Side-chain changes in an antibody Fv designed against FlhD

The starting design is an antibody Fv that sits against helices and an adjoining loop of FlhD, a flagellar transcriptional activator from Pseudomonadota. All structures and binding effects described here are computed, and none has been measured.

Target sequence: MTGQGDIFDAIAEFNRAYLVLAQRILRIDYEQGKRQLGISDAIAASIDALTLDQIDELAAGGELVCEFRAENAPGRA

Starting design: VH: QVQLQESGPGLVKPSQTLSLTCSFSGFSKLGYLLPFGWIRQPSGKGLEWLAYITGRDNKYYNPSLKSRLTISKDTSKNQVSLKITSVTAADTAVYFCARLAYRYFKYWGQGTLVTVSS VL: DIQMTQSTSSLSASVGDRVTITCRASQRISKRLAWYQQKPGKAVKLLIYYASKLQSGVPSRFSGSGSGTDYTLTISSLQQEDFATYFCQQYYSIPLTFGQGTKLEIK

The predicted pose of the binder on its target:
């Protein structure tokens, strides 16, 4: 059985890949990038402003930085 | 660059609640997604982990003190707070805040001394 | 709870020496181990994480090794600024726990 280190490394690798891709998507077409990523303007502006060092820091936080979109979620306004 | 600054009362009387605040800066606007925690060190002694809080607001406490500890985060002020209820002389220590990567402490504040004395 | 033991509380050495500090966990921790340096009046500094990975900005004379329960921090050629107290910490399980520290002093 693999230990939590393997999962931690996998989460960091995924987070880094996601943030790099998200930043690239936003830089190609900012408005469509927001819709494609399912993120608010505030989050999009923040991702667009990240340096590579900041991406590495966020990636290593231990939790996934993204989640599934909430489409037509019950109980939401 | 990355900075963490503890703020505390300096002196607290026994049985009172100790309140600590950590202000952090030098992170991106997404820095609130990073975990933060508290460690203490009594004079001339080792380090004791107290609590940490994640970006998703999950809270983890040292079981030996769990009933007395409350950790919280105010993302609008870039602050993390810790309260310790019913303090005694055994709670006299230097208190550090730190930013975690997963479960290890990547950046530490300078620490703030809290003395519990009548 | 996982106890971390640093069997040597104090170690004397000279500039230029190779120094090894040991840390033992009470159970296997799968390399979820960090090393810290503490100097009076300064913020604690992370040196090593995941047993052997060097934190950015830490001099390459620092290295870490180990697996299972036994871990080491090595300073390959001791410098004047390396005299400090060194702590190990496991992050395999809650509660997060530290070794009691090893003070490295000038011989």

Binder residues carry the prefix VH or VL, and residues without a prefix belong to FlhD. Numbering is sequential along each chain and follows no antibody scheme.

VH supplies most of the starting interface. In CDR-H1, VH L30 rests against S46 and L58, VH L34 against L58, and VH P35 against G61. In CDR-H2, VH T54 and VH R56 hydrogen-bond to the loop residue E63. CDR-H3 surrounds E57 with salt bridges from VH R99 and VH K106 and a hydrogen bond from VH Y107, while VH Y102 lies against F8 and G62. VL R32 touches G5.

(1) If VH Y102K is introduced into CDR-H3, binding is predicted to improve. Lysine keeps the tyrosine's contact with F8 and its main-chain hydrogen bond to A60, trades packing on G62 for A60, and adds a salt bridge to D9. Its hydrocarbon stem and charged tip plausibly suit a site where an aromatic residue adjoins an acid. Elsewhere, VH F27 settles against Q54, E57 and L58. This variant becomes the running best.

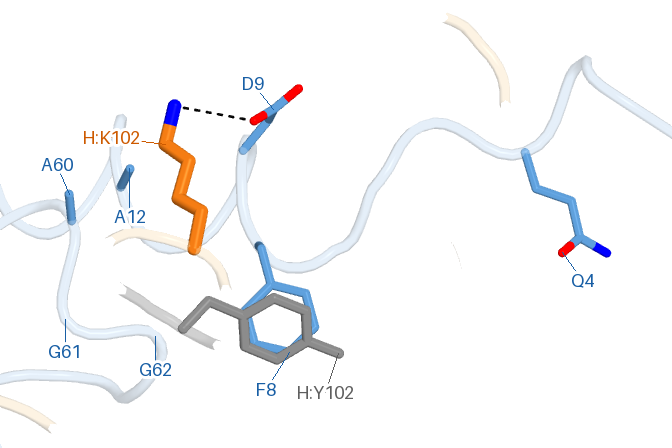
VH Y102K near F8, D9 and A60, with the old side chain in gray, the new one in orange and target residues in blue. Dashes in these pictures mark polar contacts in a single prediction; only those that persist from model to model count as bonds in the text.

(2) As for VH K102G, the binder ends up with weaker predicted binding. Removing the side chain gives up the D9 salt bridge and the packing against F8 and A60, and the main-chain hydrogen bond moves from A60 to E57. The Fv shifts, bringing VH K29 to A45 and S46 and VH Y32 to A42, while VH F27 loses its contacts. The lysine, which probably helps position the loop, is kept.

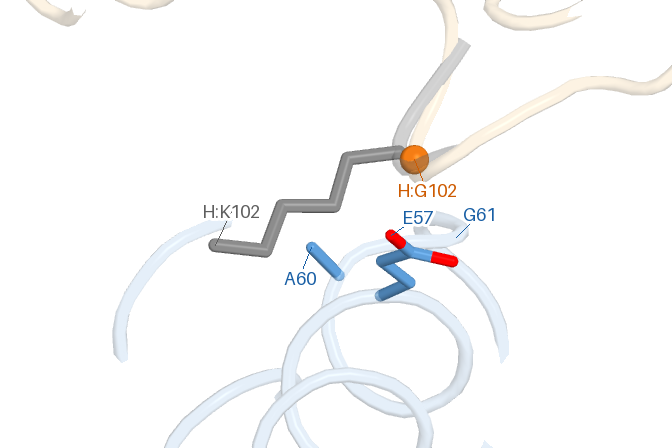
VH K102G near E57, A60 and G61, with the old binder laid onto the new pose.

(3) It would seem that VH F27I/T54H leaves predicted affinity far lower. In the running best, VH F27 of CDR-H1 lies against Q54, E57 and L58, and VH T54 of CDR-H2 hydrogen-bonds to E63. The variant cannot be placed reliably on the target. Lost aromatic surface or crowding near E63 could be responsible, but the changes cannot be judged separately. Neither is carried forward.

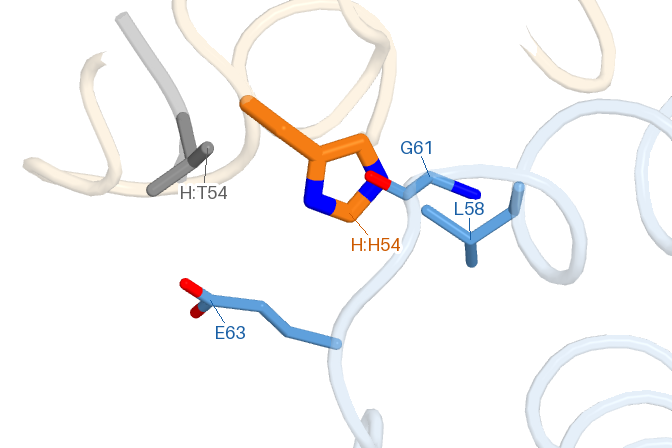
VH T54H with target residues L58, G61 and E63.

(4) If VL R32E is introduced into CDR-L1, binding is expected to stay about the same. The arginine forms salt bridges with D6 and D9 in the running best, whereas glutamate only grazes G5, and VH K102 also stops packing against A60. Reversing a charge beside acidic residues would ordinarily be costly, so the contacts do not explain this result. The running best is unchanged.

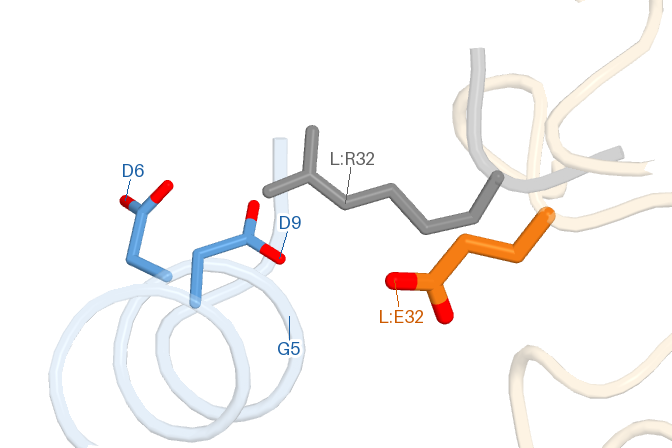
VL R32E with target residues G5, D6 and D9.

(5) With VH R56I in CDR-H2, the binder ends up binding far worse in the prediction. Arginine packs against E63, hydrogen-bonds to it and to the L64 main chain, and pairs with E67. The isoleucine variant yields no trustworthy placement. A branched, nonpolar side chain is presumably a poor partner for this acidic stretch, and the change is dropped.

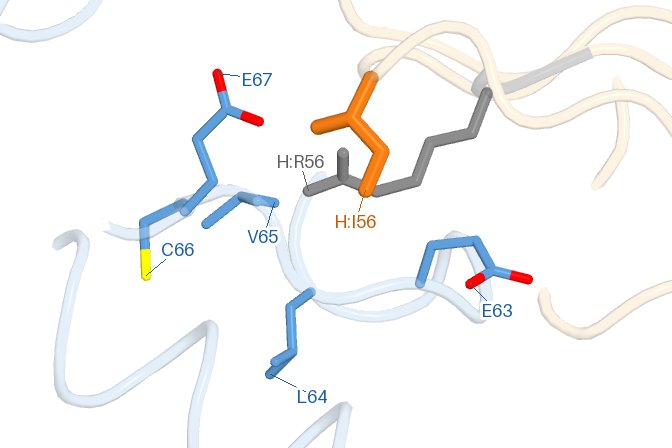
VH R56I beside the target segment from E63 to E67.

(6) It would seem that VH R103M/VL Y92Q leaves predicted affinity higher. In CDR-H3, methionine keeps the arginine's contact with F8 and also reaches Q4, as suits a flexible, nonpolar side chain. In CDR-L3, the tyrosine only brushes M1, whereas VL Q92 makes main-chain hydrogen bonds with Q4 and G5. VH K102 gains packing against D9, and VH F27 loses its contacts. A closer fit to the target's N-terminal end may explain the gain, although this variant cannot divide the credit. Both changes enter the running best.

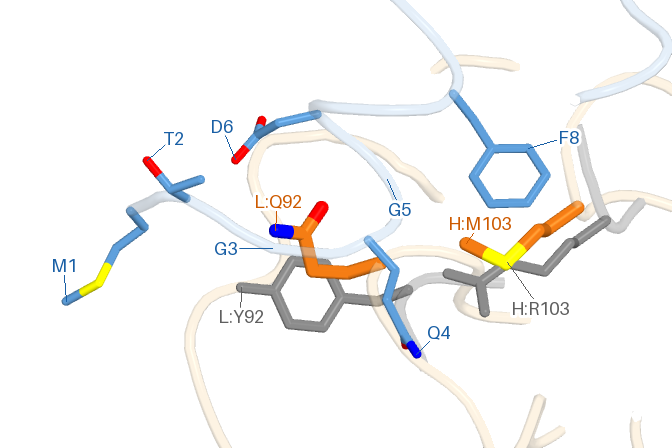
VH R103M/VL Y92Q with N-terminal target residues including M1, Q4, G5 and F8.

(7) If VH K102F is introduced, binding is predicted to weaken greatly. The ring packs against F8, A12 and A60 and the main-chain bond to A60 survives, but the salt bridge to D9 is gone. The bonds from VL Q92 to Q4 and G5 also disappear. Nonpolar contact apparently cannot make up for these polar interactions, and the lysine stays.

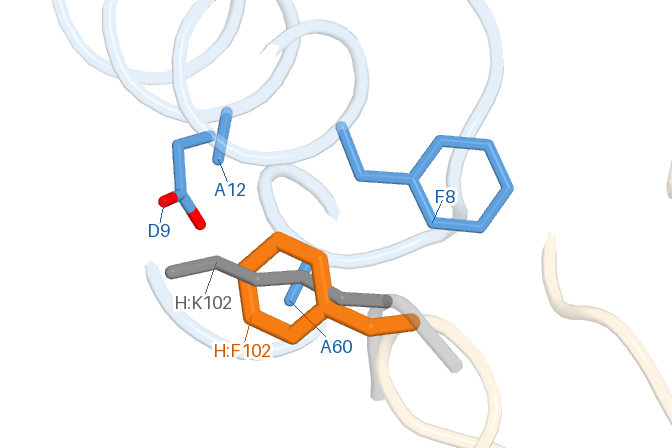
VH K102F with target residues F8, D9, A12 and A60.

(8) As for VH K102N, modelled binding ends up worse. Asparagine still touches F8 and bonds to the A60 main chain, but it offers D9 a neutral hydrogen bond in place of a salt bridge and no longer packs against D9 or A60. VL R32 also loses its hydrogen bond to G5. Polarity seems to be only a partial substitute for lysine's length and charge, and the change is not kept.

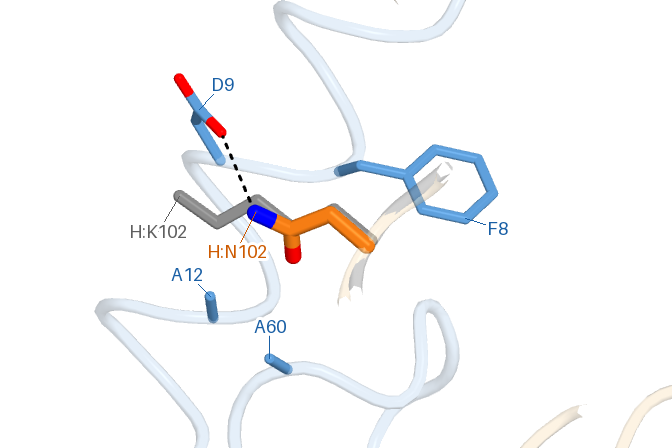
VH K102N with target residues F8, D9, A12 and A60.

(9) It would seem that VH R56H leaves computed affinity higher. The arginine reaches along the target to E67 and the main chain of L64 and C66. Histidine gives up those interactions, keeps the existing contacts with E63, and adds a side-chain hydrogen bond to it. VH L33 also comes to rest on L58. A compact polar residue focused on E63 may fit better than a long, flexible one. This variant becomes the running best.

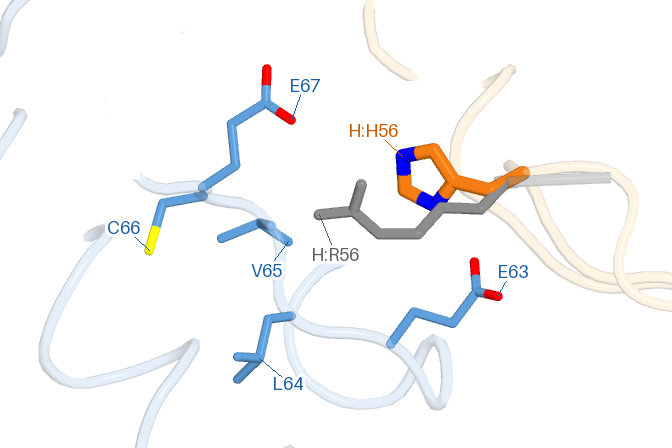
VH R56H beside E63, L64, V65, C66 and E67.

(10) If VH H56Y/K106H is introduced, binding is expected to weaken. Tyrosine retains the packing and the main-chain hydrogen bond with E63 but lacks histidine's side-chain bond. In CDR-H3, VH H106 merely rests against E57, where the lysine forms a salt bridge. Each change removes a polar interaction with a glutamate, so either could account for the decline. Neither is retained.

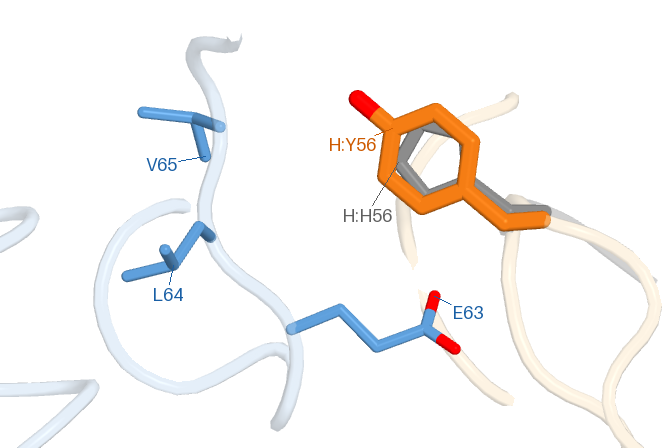
VH H56Y with target residues E63, L64 and V65.

(11) As for VH K102N, now made alongside VH H56, the binder again ends up with weaker predicted binding. The D9 salt bridge becomes a hydrogen bond, and packing against D9 and A60 is lost. This time no contact is lost elsewhere, which points to the local exchange as the likely cause. The running best stands.

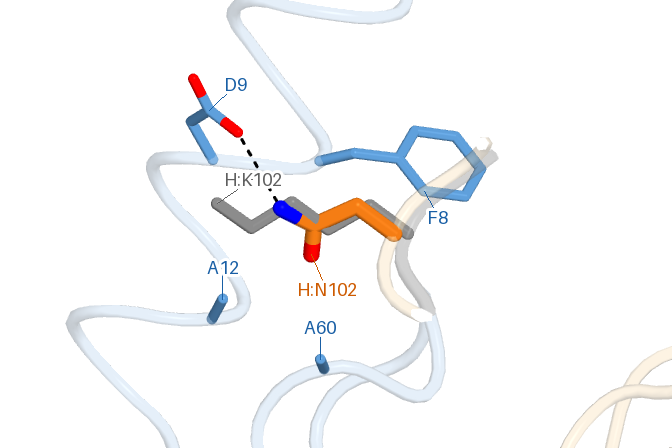
VH K102N beside F8, D9, A12 and A60.

(12) It would seem that VH G55R, in CDR-H2, leaves predicted affinity lower. Glycine and arginine alike make only marginal contact with E63, so the added charge yields no salt bridge, and VH L30 loses contact with S46. The local contacts explain little, though glycine may allow a loop shape that arginine disfavors. The glycine is kept.

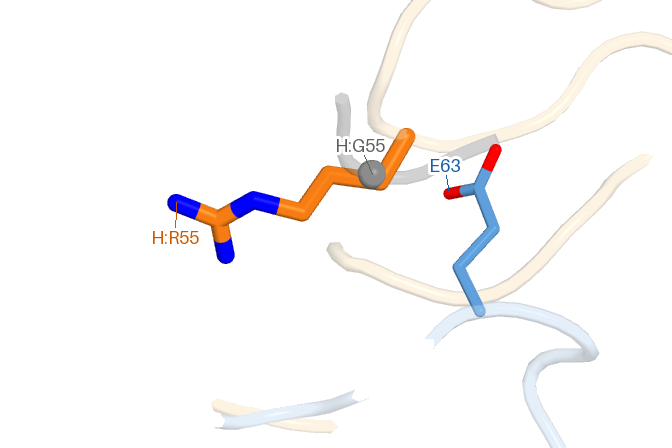
VH G55R with target residue E63.

(13) If VH K102M is introduced, binding is predicted to weaken sharply. Methionine reproduces lysine's packing against F8, D9 and A60 and its main-chain bond to A60, lacking only the salt bridge. Because the side chains are similar in shape, this comparison strongly suggests that the charge matters. Covering D9 without offering a polar partner may carry a cost of its own, which would fit the smaller losses with asparagine and glycine. The change is discarded.

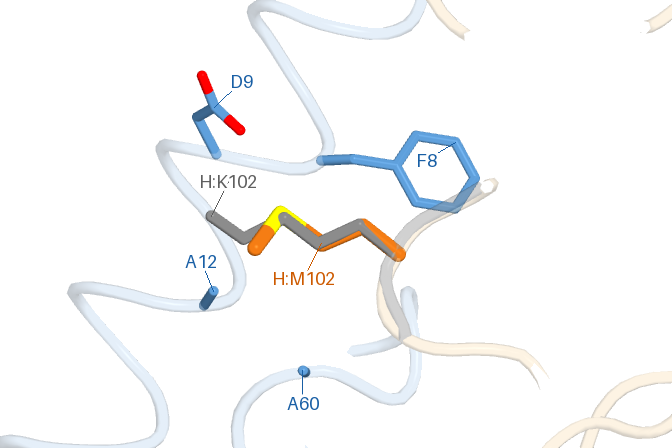
VH K102M with target residues F8, D9, A12 and A60.

(14) With VH T54K/G55K, the binder ends up binding far worse in the model. In the running best, the threonine packs against and hydrogen-bonds to E63, and the glycine scarcely reaches it. No dependable complex emerges for the variant, so its contacts are unknown. Although lysines complement E63 in charge, this part of CDR-H2 may not accommodate long side chains. Neither change is carried forward.

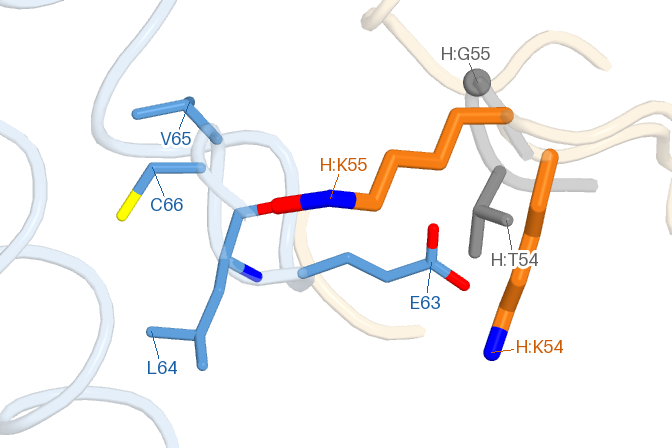
VH T54K/G55K beside the target segment from E63 to C66.

(15) It would seem that VH H56N/K102Y leaves computed affinity much lower. Asparagine makes the same kinds of contact with E63 as histidine. The restored tyrosine lies against F8 and G62 and bonds to the A60 main chain but does not engage D9, and VH M103 loses contact with F8. The contacts and earlier variants make VH K102Y the likelier cause, though a contribution from VH H56N cannot be excluded. The running best is unchanged.

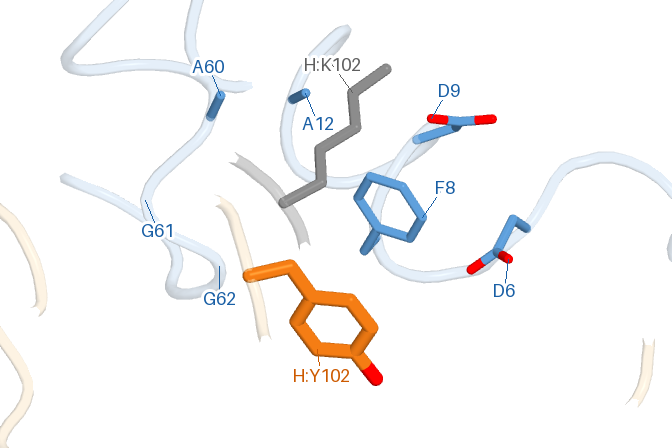
VH K102Y with target residues including F8, D9, A60 and G62.

(16) If VL Q92Y is introduced, restoring the starting residue, binding is expected to weaken. Tyrosine keeps the main-chain bonds to Q4 and G5 and adds packing and hydrogen bonds with T2 and G3, so the contacts do not account for the loss. The reversal does isolate one change from variant 6, showing that glutamine is favored here in its own right. VL Q92 stays.

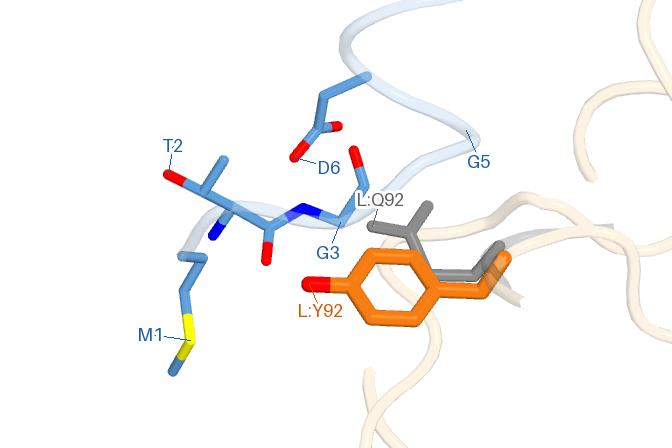
VL Q92Y with target residues M1, T2, G3, G5 and D6.

(17) As for VH L30E in CDR-H1, predicted binding ends up far worse. Leucine rests against S46, L50 and L58, whereas glutamate keeps only L50 and L58. VH L33 loses contact with L58 and VH Y107 loses its hydrogen bond to E57, while VH L34 gains packing against E57 and VL R32 against D9. Placing a carboxylate against a nonpolar patch is the probable cost, and the leucine is retained.

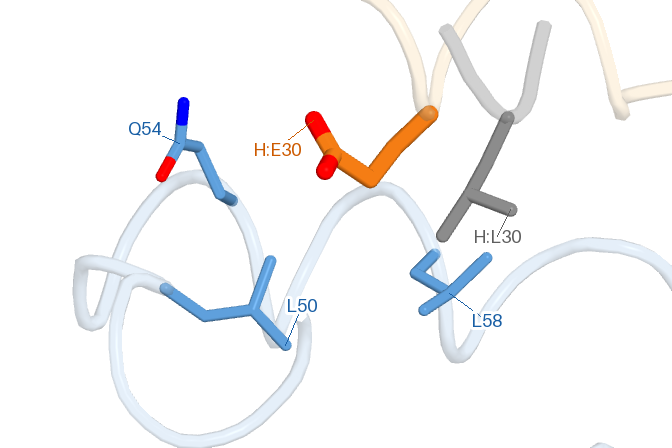
VH L30E near L50, Q54 and L58, with the old binder laid onto the new pose.

The best design overall is variant 9, which carries VH R56H/Y102K/R103M and VL Y92Q. It is predicted to bind far better than the starting design, and its interface is modelled with confidence.

Final design: VH: QVQLQESGPGLVKPSQTLSLTCSFSGFSKLGYLLPFGWIRQPSGKGLEWLAYITGHDNKYYNPSLKSRLTISKDTSKNQVSLKITSVTAADTAVYFCARLAKMYFKYWGQGTLVTVSS VL: DIQMTQSTSSLSASVGDRVTITCRASQRISKRLAWYQQKPGKAVKLLIYYASKLQSGVPSRFSGSGSGTDYTLTISSLQQEDFATYFCQQYQSIPLTFGQGTKLEIK

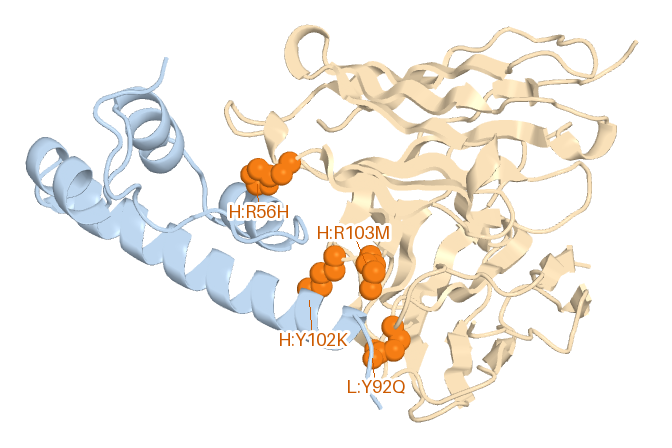
The whole final complex, with FlhD in pale blue, the Fv in pale orange and the side chains that differ from the start as orange spheres.

The predictions favor a binder that meets FlhD's acidic residues with well-placed polar groups and its leucine patch with nonpolar ones. The clearest preference is for lysine at VH 102, lying along F8 and pairing with D9. Near E63 they favor histidine at VH 56, together with the small VH T54 and VH G55 and a hydrogen bond from VH N58. Leucine at VH 30 covers L50 and L58, with VH L33 and VH L34 joining it on L58. At the target's N-terminal end, glutamine is preferred to tyrosine at VL 92. The best design also sets VH M103 against Q4 and F8 and holds E57 with VH R99, VH K106 and VH Y107, although none of these is tested alone.

The predictions disfavor uncharged residues at VH 102, especially large nonpolar ones, as well as isoleucine at VH 56 and glutamate at VH 30. Charge alone is an unreliable guide: the variants with long basic residues at VH 54 or VH 55 fare worse despite the nearby E63, and the salt bridges of VH R56 and VL R32 can be given up without a predicted loss of binding.